Side chains at the interface of a Trp repressor minibinder

An arginine on a helix of the bacterial Trp operon repressor stands out at this site, ringed by aromatic, aliphatic and polar side chains of a 68-residue minibinder. Every structure and outcome here is computed, and none has been confirmed by experiment.

Target sequence: MSESPYLDELITLILQLKDKKAAKDVLSNLLTPQELEEIARRVQIFKLLKKGIPQRLIAEQLNVSIGTISRGSRELQYGKPGINRLLS

Starting binder: QKFSIPRYRKFIRQGTENIKELVAEIPEKLESGSGTPHEIAALIEDTDNNIDLVKQSKAELKAALAAQ

This is the structural model for those sequences.
């Protein structure tokens, strides 16, 4: 995996978002409704995992697979600290 | 927590499929040298957690079937 100059430009654009409306509008311009919902649901998975909710209950509540939650659990525990720190 | 019999079957199926993927990924990363020790340890731990989830779901399914 390498960082492309397109990724740098995207990150720069993200850093310019100043409020909720701007963030919502830009994310809606960049992502399909399905992609946006998938990312939003991933945030919910992280929140429930941090609360210690068992994976089978998370799967029931969010209608996601065990595999999706398992990957989220690894990312939360062993990935970059960003989302874990923000959801504290 | 009690789930329905169809839900136990779904958890067992999904958990088993995830175990298969994880078991395949570990040797691939070891052979390629691409995984860090922390990444490999995380895959091993996740595999163990999924095995436990499947075992628990199977035991609960067995009890649910016996109660019919």
């Amino acid at each position: 995996m390498s960082e492309s100059p397109y990724l740098d430009e995207l990150i720069t654009l993200i850093l310019q978002l100043k409020d909720k409306k701007a963030a919502k509008d830009v994310l809606s311009n960049l992502l399909t409704p399905q992609e946006l919902e998938e990312i939003a649901r991933r945030v919910q998975i992280f929140k429930l995992l941090k609360k210690g909710i068992p994976q089978r209950l998370i799967a029931e509540q969010l209608n996601v697979s065990i595999g999706t939650i398992s990957r989220g659990s690894r990312e939360l525990q062993y990935g970059k600290p960003g989302i874990n720190r923000l959801l504290s | 927590q009690k789930f329905s019999i169809p839900r136990y079957r779904k958890f067992i199926r999904q958990g088993t499929e995830n175990i298969k993927e994880l078991v395949a990924e570990i040797p691939e990363k070891l052979e390629s040298g691409s995984g860090t020790p922390h990444e490999i340890a995380a895959l091993i731990e996740d595999t163990d957690n999924n095995i436990d989830l499947v075992k628990q779901s199977k035991a609960e399914l067995k009890a649910a079937l016996a109660a019919q």

Each round makes one substitution in the working design, the best so far, and is judged against it. Both chains have a Glu60, so watch which is meant.

1. Q: Does Ser57 to Val, in the binder's second helix, make it a weaker binder? A: Yes, far weaker in prediction. Ser57 hydrogen-bonds to target Arg56, the ringed arginine. Valine has no hydroxyl, which may be the cause, but the variant cannot be placed reliably on the target. Ser57 stays.

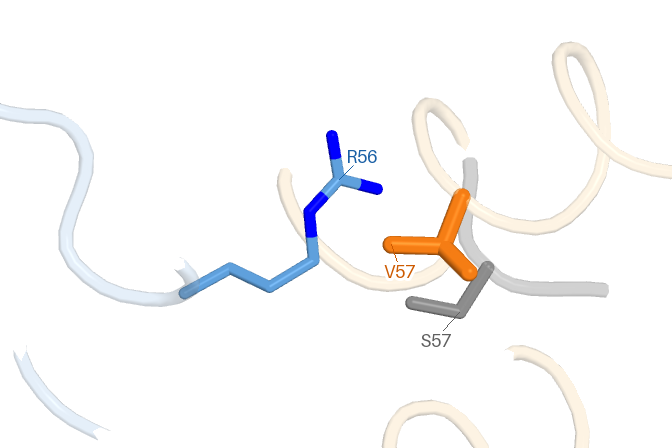
Ser57 to Val beside target Arg56, with the old side chain gray, the new one orange and the target blue. Only one of the repeated predictions is pictured each time, with dashes for its possible hydrogen bonds; the text goes by what most predictions agree on, which may be fewer bonds.

2. Q: Would you expect Leu53 to Ile, in the second helix, to loosen the binder's hold? A: No, the predicted hold is about the same. Both nonpolar side chains rest against target Arg56 and Ile66. Isoleucine also reaches target Gln55, to no evident advantage, so Leu53 stays.

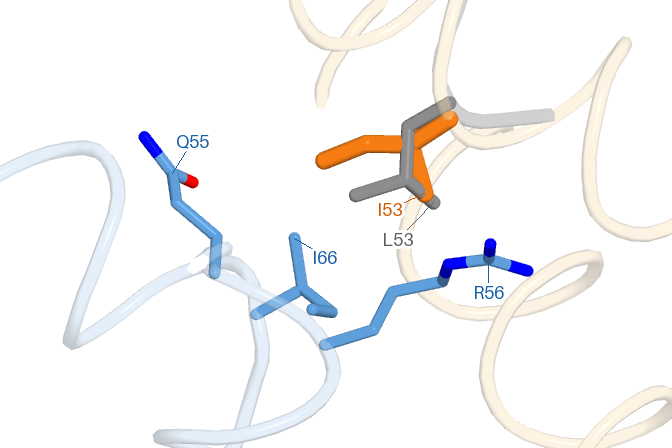
Leu53 to Ile among target Gln55, Arg56 and Ile66.

3. Q: Is Arg7 to Gln, in the first helix, an upgrade or a downgrade for binding? A: A predicted upgrade. Arginine's salt bridge to target Glu60 becomes a hydrogen bond, and binder Lys10 now pairs with that glutamate. Sharing the carboxylate this way may suit the site better. Gln7 joins the working design.

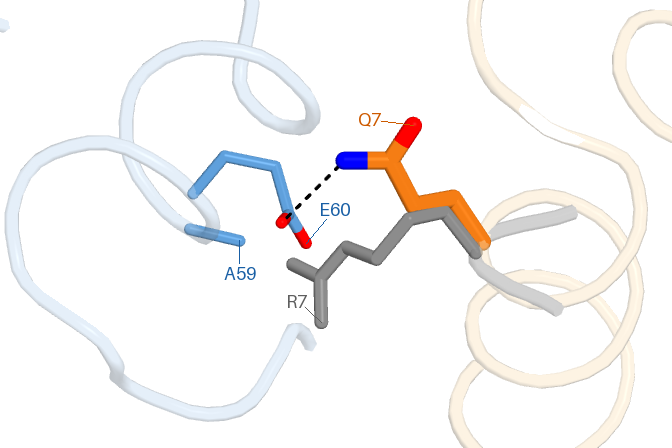
Arg7 to Gln near target Ala59 and Glu60.

4. Q: Does Leu53 to Glu improve or worsen binding? A: It worsens predicted binding. Glutamate forms a salt bridge with target Arg56 but gives up leucine's snug contact with that residue and target Ile66. Since isoleucine is tolerated, the position seems to need a nonpolar surface. Leu53 is kept.

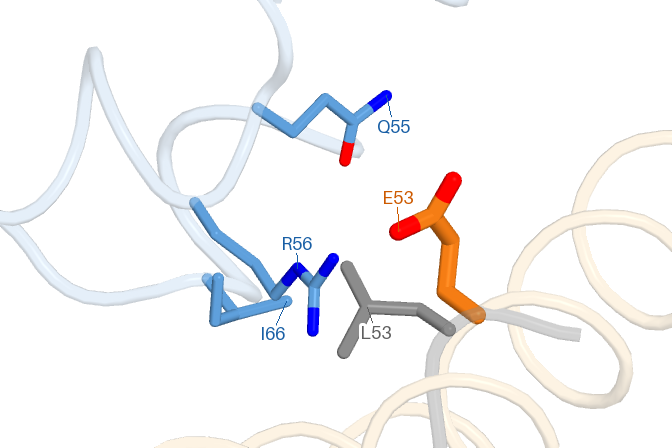
Leu53 to Glu with target Gln55, Arg56 and Ile66.

5. Q: How would you characterise Lys10 to Tyr, in the first helix? A: Very unfavourable: computed binding suffers greatly. The salt bridge to target Glu60 disappears, and tyrosine only grazes target Ser65. Binder Gln7 and Phe11 also lose their packing against the glutamate, suggesting that the lysine's charge steadies this patch. Lys10 remains.

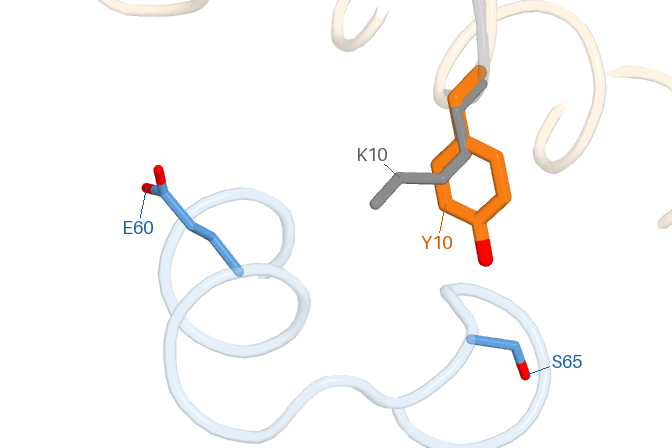
Lys10 to Tyr near target Glu60 and Ser65.

6. Q: If Glu45 to Tyr were made in the second helix, would the binder lose grip? A: No, its modelled grip tightens. Glutamate hydrogen-bonds to target Tyr78, whereas tyrosine hydrogen-bonds to target Ser73 and lies against Ser73, Arg74, Gln77 and Tyr78. The ring's broad contact plausibly outweighs losses elsewhere, including binder Asn18's hydrogen bond to target Ser70. Tyr45 is carried forward.

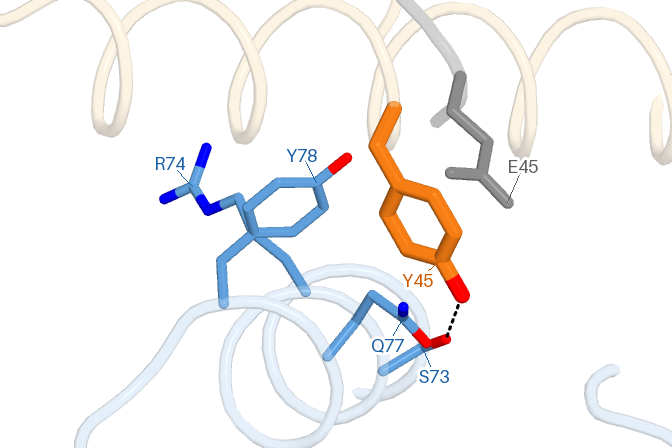
Glu45 to Tyr among target Ser73, Arg74, Gln77 and Tyr78.

7. Q: Might Ala41 to Leu, a turn earlier in that helix, make a weaker binder? A: Not weaker, just about equivalent in prediction. Either residue touches target Tyr78, and the larger one finds no new partner. Ala41 stays.

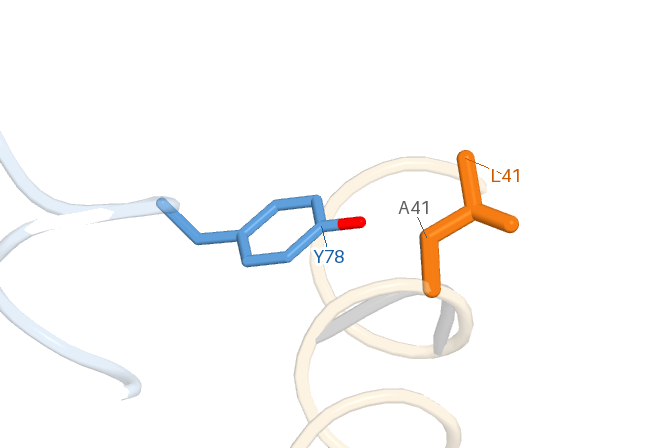
Ala41 to Leu beside target Tyr78.

8. Q: Would you expect Phe11 to Glu, in the first helix, to loosen the hold? A: Yes, the predicted hold loosens. A ring lying against target Arg56 and Glu60 is traded for a salt bridge to Arg56, and binder Lys10 loses its pairing with target Glu60. Lost packing and an acid placed near another acid may both contribute. Phe11 is retained.

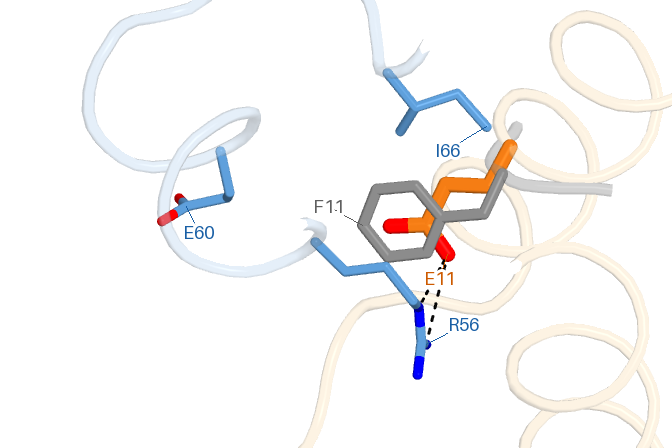
Phe11 to Glu with target Arg56, Glu60 and Ile66.

9. Q: Is Asn49 to His, in the second helix, an upgrade or a downgrade? A: A downgrade in computed binding. Histidine keeps the hydrogen bond to target Gln55 and presses against it, but binder Leu53 loses touch with that glutamine, and binder Tyr45 no longer nestles against target Ser73. The rigid ring may crowd its neighbours. Asn49 stays.

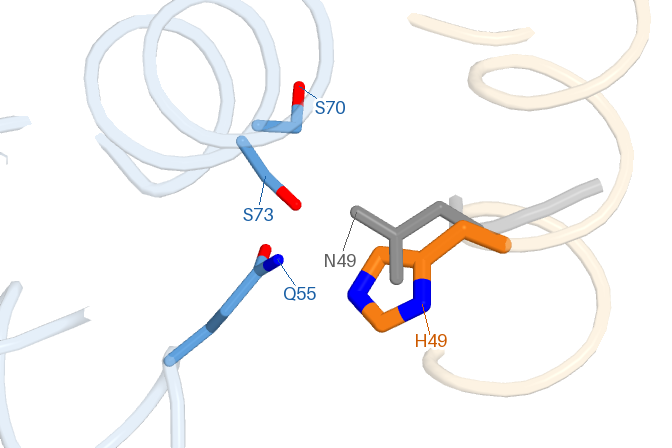
Asn49 to His near target Gln55, Ser70 and Ser73.

10. Q: Can you tell whether Ile44 to Lys, in the second helix, improves or worsens binding? A: Neither; the prediction looks neutral. Neither side chain makes lasting contact with the target, which probably explains why the added charge matters so little. Ile44 remains.

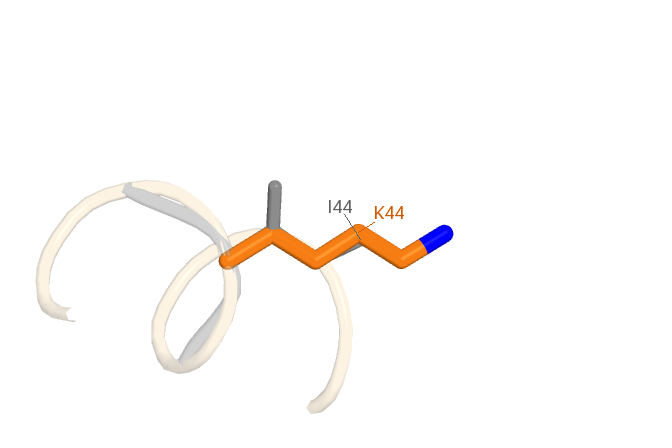
Ile44 to Lys, with no target residue near enough to draw.

11. Q: How would you characterise Asn18 to Gln, in the first helix? A: Neutral: modelled binding is essentially unaltered. In the working design, asparagine only brushes target Ile66 and Gly67. The longer glutamine settles against Gly67 without apparent benefit, so Asn18 stays.

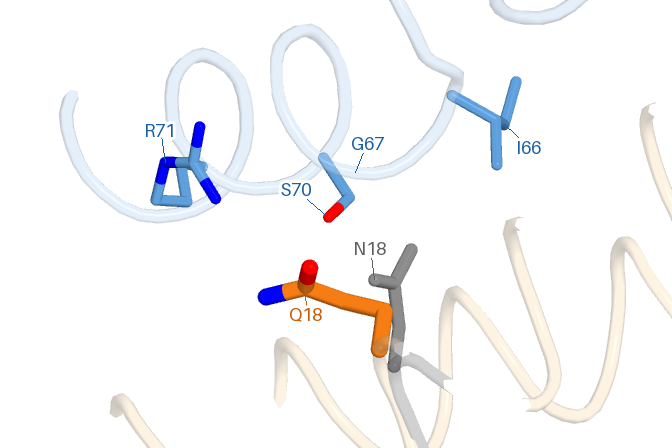
Asn18 to Gln near target Ile66, Gly67, Ser70 and Arg71.

12. Q: If Gly15 to Tyr were made in the first helix, would the binder lose grip? A: Yes, its predicted grip loosens. Glycine scarcely meets target Ile66, while tyrosine leans on target Arg56 and Ile66 and hydrogen-bonds to Gln55. However, binder Phe3, Gln14 and Ala41 lose packing with target Glu60, Ser65 and Tyr78, respectively. Such scattered losses suggest that the bulk shifts how the binder sits. Gly15 is kept.

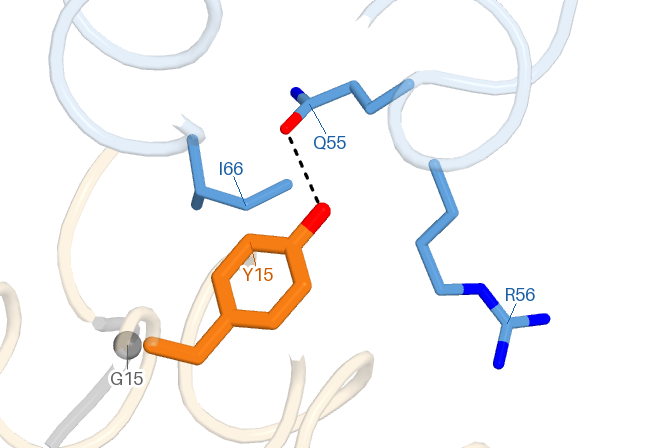
Gly15 to Tyr among target Gln55, Arg56 and Ile66.

13. Q: Does Gln56 to Glu, in the second helix, make a weaker binder? A: Not weaker; the two are predicted to be roughly equivalent. A hydrogen bond to target Arg56 becomes a salt bridge, perhaps adding little because binder Glu60 already pairs with that arginine. Gln56 stays.

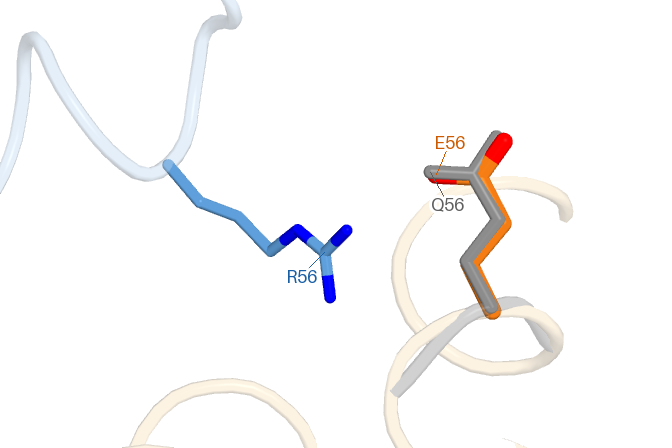
Gln56 to Glu beside target Arg56.

14. Q: Would you expect Asn18 to Ala to loosen the hold? A: No, the computed hold hardly changes. Faint contact with target Ile66 and Gly67 becomes faint contact with Gly67 alone. With longer and shorter side chains both tolerated, this position appears to contribute little. Asn18 remains.

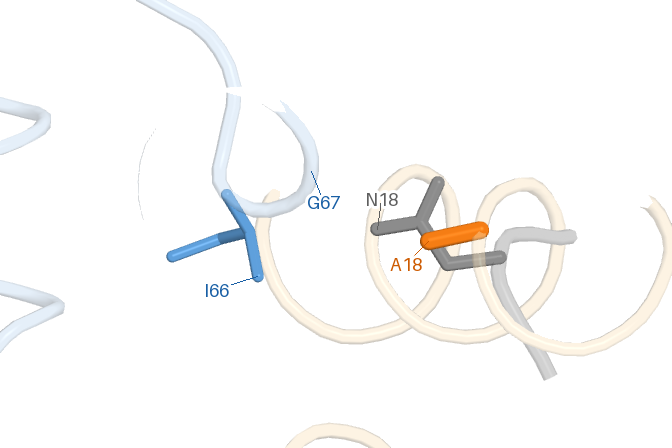
Asn18 to Ala near target Ile66 and Gly67.

15. Q: Is Gln14 to Glu, in the first helix, an upgrade or a downgrade? A: Neither; it is a predicted sideways move. Both residues rest against target Ser65 and hydrogen-bond to the backbone of target Ile66, so their shared shape seems to count for more than charge. Gln14 stays.

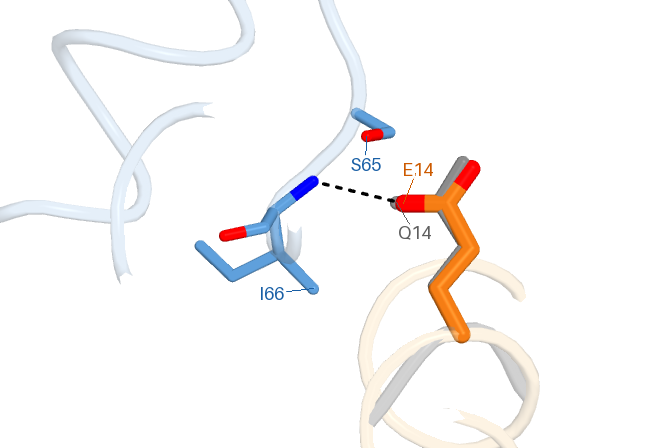
Gln14 to Glu with target Ser65 and Ile66.

16. Q: Does Glu60 to Phe, in the binder's second helix, improve or worsen binding? A: It worsens predicted binding sharply. The glutamate forms a salt bridge with target Arg56 that phenylalanine cannot supply. That loss is a likely cause, although the variant's placement is too uncertain to show its contacts. Binder Glu60 is retained.

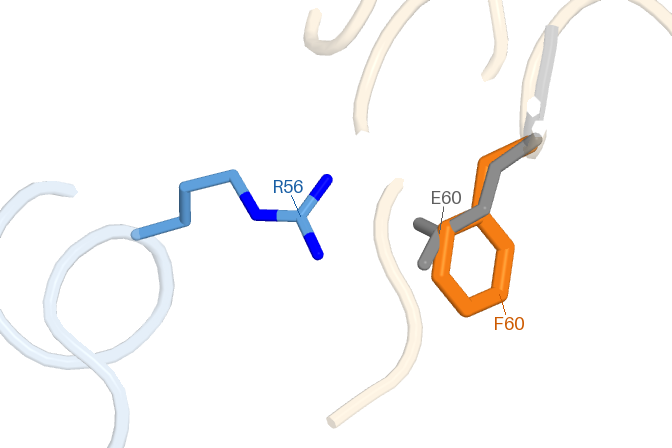
Binder Glu60 to Phe beside target Arg56, with the variant laid onto the working design's pose.

17. Q: How would you characterise Asn49 to Leu? A: Neutral: expected binding is much the same. Leucine gives up the hydrogen bond to target Gln55 and only skims target Gln55, Ser70 and Ser73. That bond therefore looks dispensable, and histidine's cost more likely comes from its ring. Asn49 stays.

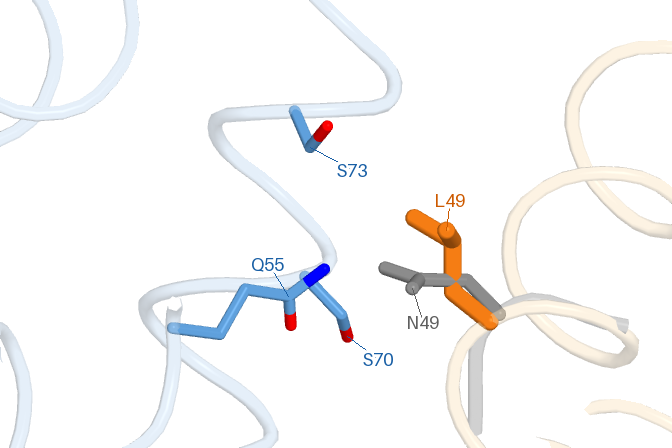
Asn49 to Leu near target Gln55, Ser70 and Ser73.

The best design overall carries Arg7 to Gln and Glu45 to Tyr. Its interface is confidently modelled, and its predicted binding is far better than that of the start.

Final binder: QKFSIPQYRKFIRQGTENIKELVAEIPEKLESGSGTPHEIAALIYDTDNNIDLVKQSKAELKAALAAQ

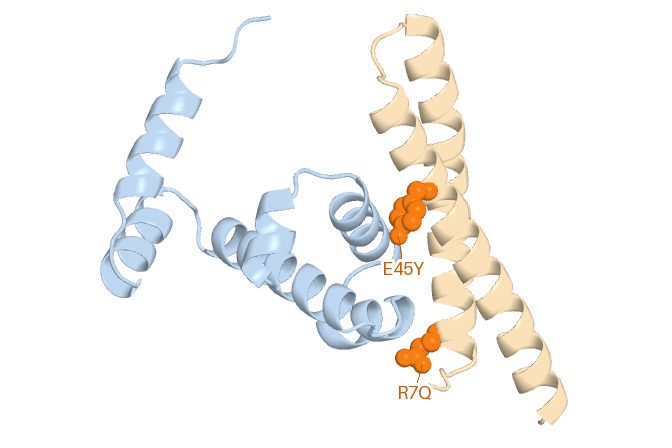
The final complex, with the target pale blue, the binder pale orange and the substituted Gln7 and Tyr45 as orange spheres.

Around target Arg56, the predictions favour a mixture of polar partners and nonpolar cover. Binder Ser57 supplies a small hydroxyl and binder Glu60 an acid, while an aromatic ring at position 11 and leucine or isoleucine at 53 lie against the arginine. Target Glu60 is best served, among the variants tried, by a neutral amide at binder position 7 and a lysine at 10. The target helix from Ser73 to Tyr78 suits a tyrosine at binder position 45.

Binder positions 14, 18, 41, 44 and 56 tolerate the substitutions tried, and 49 accepts leucine. The predictions argue against acids at 11 or 53, even though they form salt bridges, and against a bulky ring at 15 or histidine at 49. Above all, they favour keeping the polar side chains at 10, 57 and 60 over trading them for nonpolar or aromatic ones.